The starting design is a 123-residue nanobody that sets all three CDR loops against a largely helical surface of its target, a PRD domain of the Bacillus subtilis transcriptional regulator ManR. Every structure and binding effect described here is computed, and none is measured.

Target sequence: KFLHYEVDFVTKEIKSLQKKHSLYFTDETFESLLLHTLLMVRRIKMKQPISLSPKEMAAVKKKKEYQWTFACLQRLEPVFAIRFPEEEAVYLTLHILGGKVRYPLQ

Starting design: EVQLVESGGGLVQPGRSLTLSCAASGFDFELLLMGWYRQAPGKQRELVAAIWFERINYADSVKGRFTISRDNAKNSIYLQMNSLRPEDTALYYCAKANPDEGSWSDVSKIDYWGQGTQVTVSS

Predicted structure:
Amino acid sequence: KFLHYEVDFVTKEIKSLQKKHSLYFTDETFESLLLHTLLMVRRIKMKQPISLSPKEMAAVKKKKEYQWTFACLQRLEPVFAIRFPEEEAVYLTLHILGGKVRYPLQ
Amino acid sequence: EVQLVESGGGLVQPGRSLTLSCAASGFDFELLLMGWYRQAPGKQRELVAAIWFERINYADSVKGRFTISRDNAKNSIYLQMNSLRPEDTALYYCAKANPDEGSWSDVSKIDYWGQGTQVTVSS
């Protein structure tokens, strides 16, 4: 389980990412990103690392969304008293790249 | 917009082979999980085969008979189906999802489905 302030901080970071980059995730995608971010924190605290191949890592790290994700996770490190491995940033980036967005304002 | 277009289905006799194709567009094809799922009449949709980079997972019922492959230059995945059986009769769907840590069999996590292509194995 997660404390309310933890959920609020992750929510704030996802909203900031959306505003900064003009992304408008569907509610489903937003909730999925929130859940996956919180589950990532649990995985790190339980010392259950994910494993990605060098090819998988390199392909995703070329995407601008990786830099956005990495920056967001760095801001969350003090909130949770953890350090996010690059593998987790890559994994979260994939959820952003595959996420559904509402049609942008035109 | 995401599009997934299946082709290659048909009516074949038991023991024969078919190759299904799925052409994809509208997303970073190389980076995301692609898969084949099927639904027989009266049954739930189930995993057949899925691929992410060099990772591949097959349903037990098709291992050794079916082969999934991916061609990033053509934004396409394929399913080579050998030694077809009547129980392989189903509507076969191309699917796109984010990779999960699991077996990729949870259909509720699929983002987009194609329209499906019918495979019928009958005498």

Numbering runs sequentially along each chain, with no antibody scheme. In CDR1, Asp28 pairs with target Lys63, while Leu31 and Leu32 supply nonpolar contacts. CDR2, from Trp52 to Arg55, gathers around target Lys55 and Glu56. CDR3 lies along target Tyr91, Leu94 and His95 and reaches Arg43 and Lys100. Each candidate is one edit to the running best, initially this design.

We begin with G102A in CDR3, and predicted binding strength seems level with the running best. Neither glycine nor alanine holds a steady contact here. Nearby, binder Asp100 picks up target His36, Tyr91 and His95, while its neighbours give up contacts, so gains and losses may cancel. Gly102 stays.

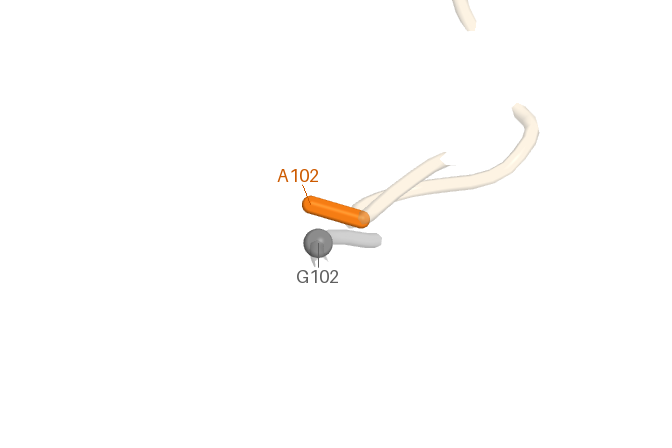
G102A is shown with no target residue near enough to draw; close-ups colour the old side chain gray, the new one orange and target residues blue. In every panel, a dashed line is a polar contact in that particular model; the discussion ignores those that don't recur across predictions.

The computed affinity of the P99F variant, set against the running best, comes out even. This CDR3 proline rests against target Leu94 and hydrogen-bonds through its backbone to target Tyr91. Phenylalanine exchanges both for packing against Tyr91, and binder Glu101 loses its polar contacts. The aromatic contact may only just repay those losses, and the edit is dropped.

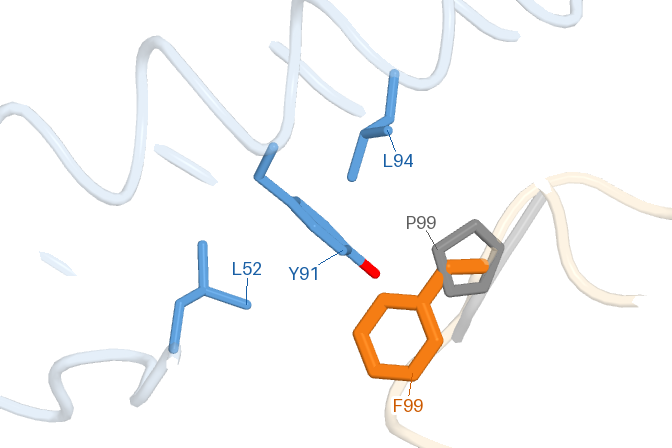
P99F is shown with target Leu52, Tyr91 and Leu94.

Modelled binding by the Y112M variant resembles that of the running best. Tyrosine, at the end of CDR3, leans on target Lys100, whereas methionine finds no lasting partner. We can infer that this contact contributes little. Tyr112 remains.

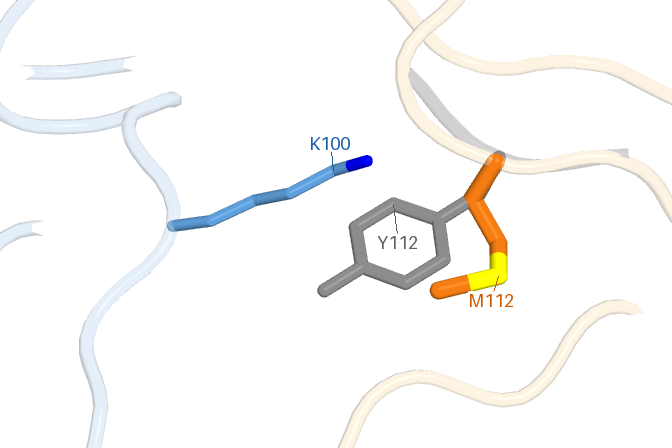
Y112M is shown beside target Lys100.

Predicted binding strength for the F53L variant is far lower than for the running best. In CDR2, the phenylalanine ring spans target Lys55, Glu56 and Ala59, but leucine reaches only Glu56. Other contacts go too, including the hydrogen bond from binder Arg55 to target Ser51. A broad, flat ring probably covers this helix face and steadies the loop better than a smaller, branched side chain. We keep Phe53.

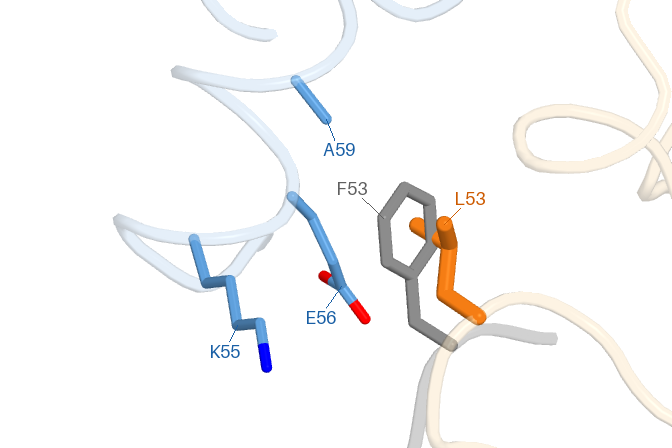
F53L is shown with target Lys55, Glu56 and Ala59.

For E101K, a charge reversal in CDR3, predicted affinity comes out even with the running best. Glutamate forms a salt bridge with target Arg43 and a backbone hydrogen bond to Tyr91, while lysine only grazes target Pro49, Ile50 and Tyr91. The bridge is apparently dispensable, as often happens when water competes for the charges. The edit is not retained.

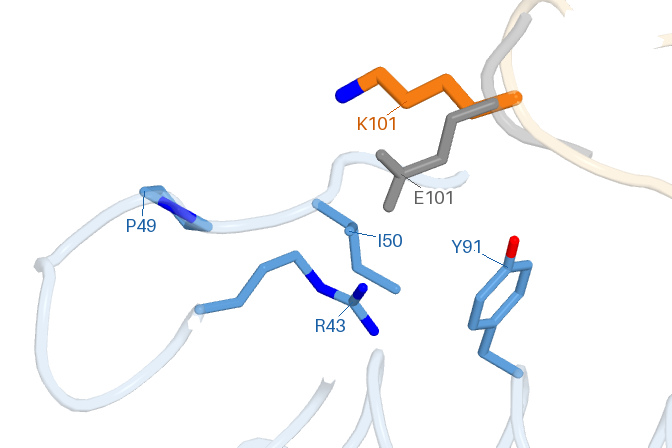
E101K is shown among target Arg43, Pro49, Ile50 and Tyr91.

Computed binding by the N98H variant slightly surpasses that of the running best. The CDR3 asparagine touches only target His95. Histidine keeps that packing, adds a hydrogen bond to the same residue and reaches target Leu94. A ring offering both surface and polar atoms plausibly explains the small gain, and this candidate becomes the running best.

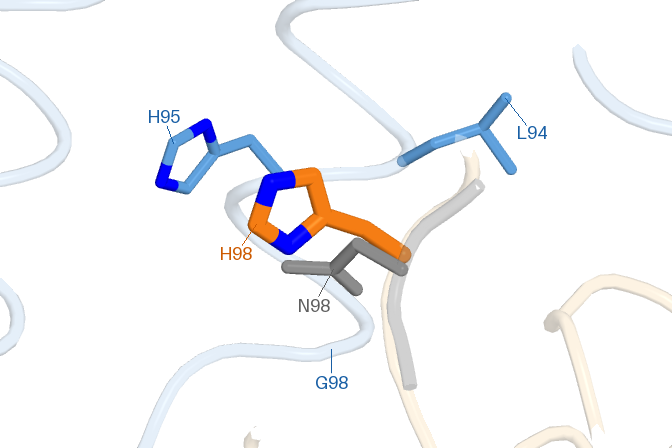
N98H is shown with target Leu94, His95 and Gly98.

With S103G, expected binding strength seems level with the running best. This CDR3 position has no stable partner as either serine or glycine. Binder Glu1 comes to rest on target Tyr103, without evident benefit, and the binder keeps its serine.

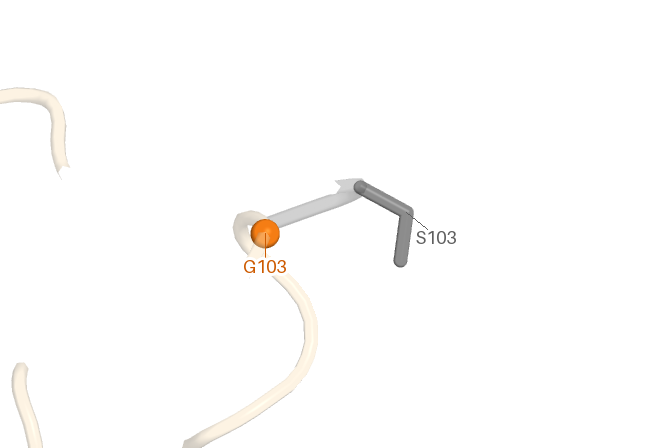
S103G is shown with no target residue close enough to appear.

The modelled affinity of the H98F variant comes out behind the running best. Phenylalanine extends the packing from target Leu94 and His95 to His36 and Tyr91, but cannot make histidine's hydrogen bond. Binder Glu101 and Tyr112 lose contacts, while binder Glu1, Val2 and Gly26 meet target Lys100. The bulkier ring may shift how the nanobody sits, so touching more residues need not mean fitting better. His98 is kept.

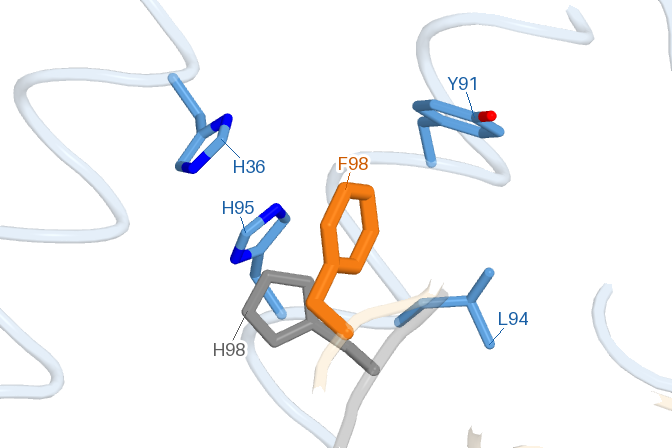
H98F is shown with target His36, Tyr91, Leu94 and His95.

Binding by the L32F variant is predicted to surpass that of the running best. Both side chains at this CDR1 position lie against target Leu97 and Gly98. Glycine leaves the helix backbone exposed, and a flat ring may cover it more fully. Elsewhere, binder Pro99 gains a backbone hydrogen bond to target Tyr91 while other contacts disappear, so contacts alone do not settle the cause. L32F is carried forward alongside N98H.

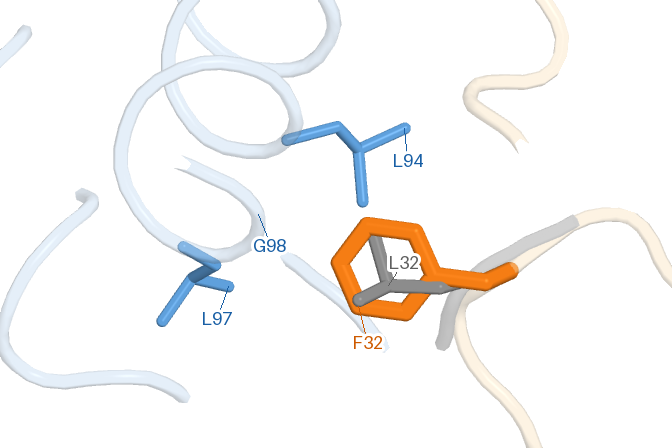
L32F is shown with target Leu94, Leu97 and Gly98.

Computed binding strength for the F32Y variant is lower than for the running best. Tyrosine hydrogen-bonds to the backbone of target Leu94 and Gly98, and its packing moves from Leu97 and Gly98 to Leu94. Binder Leu31 also shifts from target Lys63 toward Leu94. Accommodating the hydroxyl probably costs more in desolvation and displaced packing than the new bonds return. Phe32 stays.

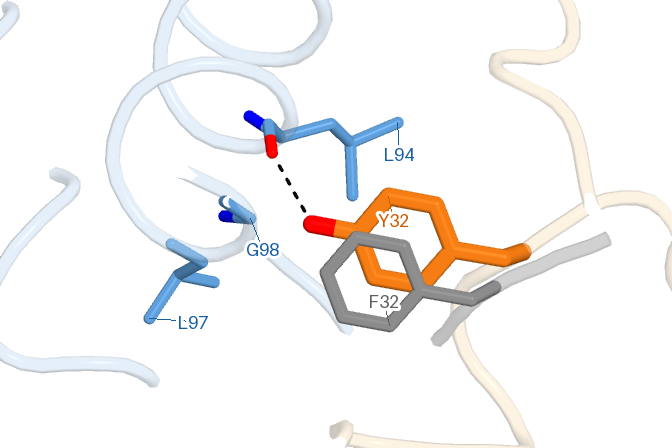
F32Y is shown against target Leu94, Leu97 and Gly98.

The predicted affinity of the R55Y variant falls far behind the running best. In CDR2, arginine makes a salt bridge with target Glu56 and a hydrogen bond to the backbone of target Ser51. The tyrosine variant cannot be placed reliably, so its contacts are unknown. A neutral ring presumably cannot replace a long, positively charged hydrogen-bond donor, and the edit is discarded.

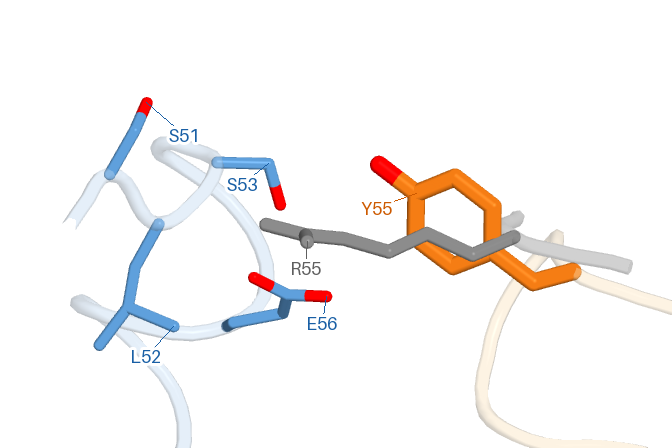
R55Y is shown with target Ser51, Leu52, Ser53 and Glu56.

Modelled binding by the H98V variant surpasses that of the running best. With Phe32 present, binder His98 contacts target Leu94, His95 and Gly98 and hydrogen-bonds to the Leu94 backbone. Valine keeps just the packing on Leu94 and His95, and binder Trp52 regains its contact with Leu94. A compact nonpolar fit seems to matter more here than a hydrogen bond. Val98 joins Phe32 in the running best.

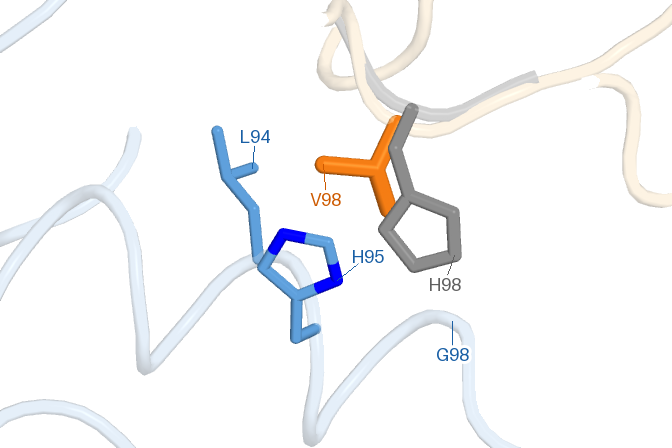
H98V is shown with target Leu94, His95 and Gly98.

For P99L, predicted binding strength seems level with the running best. Proline's backbone hydrogen bond to target Tyr91 goes, and leucine merely brushes Tyr91 and His95. Compensation may come from a new salt bridge between binder Glu30 and target Lys62, and from added CDR2 packing on target Lys55. Pro99 is retained.

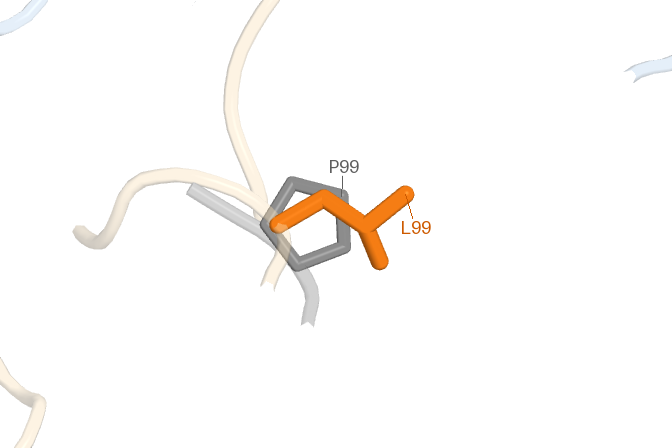
P99L is shown with no target residue within drawing range.

Set against the running best, the computed affinity of the V98P variant comes out behind. Valine touches target Leu94 and His95, whereas proline keeps only His95. Binder Phe53, Pro99 and Asp100 gain contacts, apparently too little to offset the lost packing or the constraint of consecutive prolines. We keep Val98.

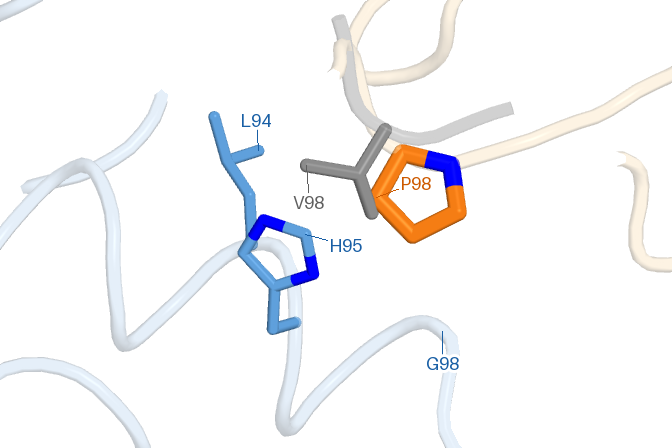
V98P is shown beside target Leu94, His95 and Gly98.

Predicted binding by the K96Q variant trails that of the running best. Lysine, at the base of CDR3, only skims target Gly98, and glutamine makes no persistent contact. Binder Trp52 loses its packing on target Leu94. The direct contacts explain little, though lysine may help support the loops. The edit is not taken up.

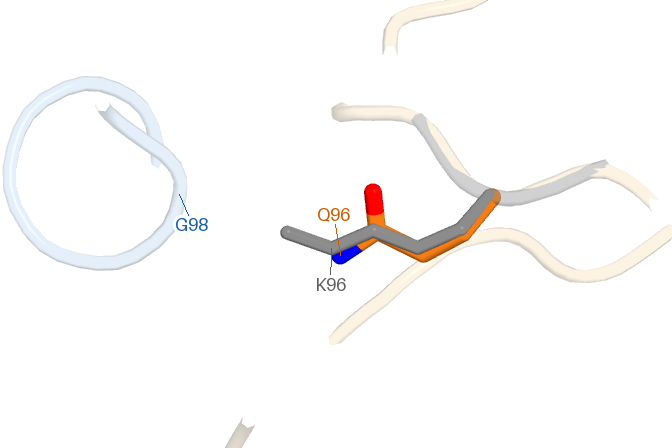
K96Q is shown near target Gly98.

The best design overall is therefore the H98V candidate, which differs from the start by L32F and N98V. Its interface is modelled with confidence, and its predicted binding is far better than that of the starting design.

Final design: EVQLVESGGGLVQPGRSLTLSCAASGFDFELFLMGWYRQAPGKQRELVAAIWFERINYADSVKGRFTISRDNAKNSIYLQMNSLRPEDTALYYCAKAVPDEGSWSDVSKIDYWGQGTQVTVSS

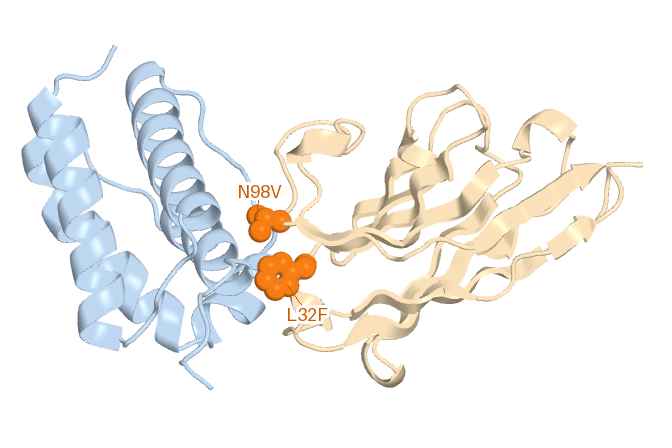
The final complex is shown with the target pale blue, the binder pale orange, and the side chains from L32F and N98V as orange spheres.

So what does this target want from a binder? Around target Ser51 to Ala59, the predictions strongly favor an aromatic ring at binder position 53 and arginine at 55, with Trp52 and Glu54 making contacts alongside. Along target Leu94 to Gly98, they favor nonpolar side chains of matching shape: phenylalanine at binder position 32, and compact valine at 98, touching both target Leu94 and His95. They also favor keeping binder Lys96, and are largely indifferent to the edits tried at 99, 101, 102, 103 and 112. They count against swapping the ring at 53 for leucine, replacing the charged residues at 55 or 96 with the neutral ones tried, adding a hydroxyl at 32, and putting phenylalanine or proline at 98.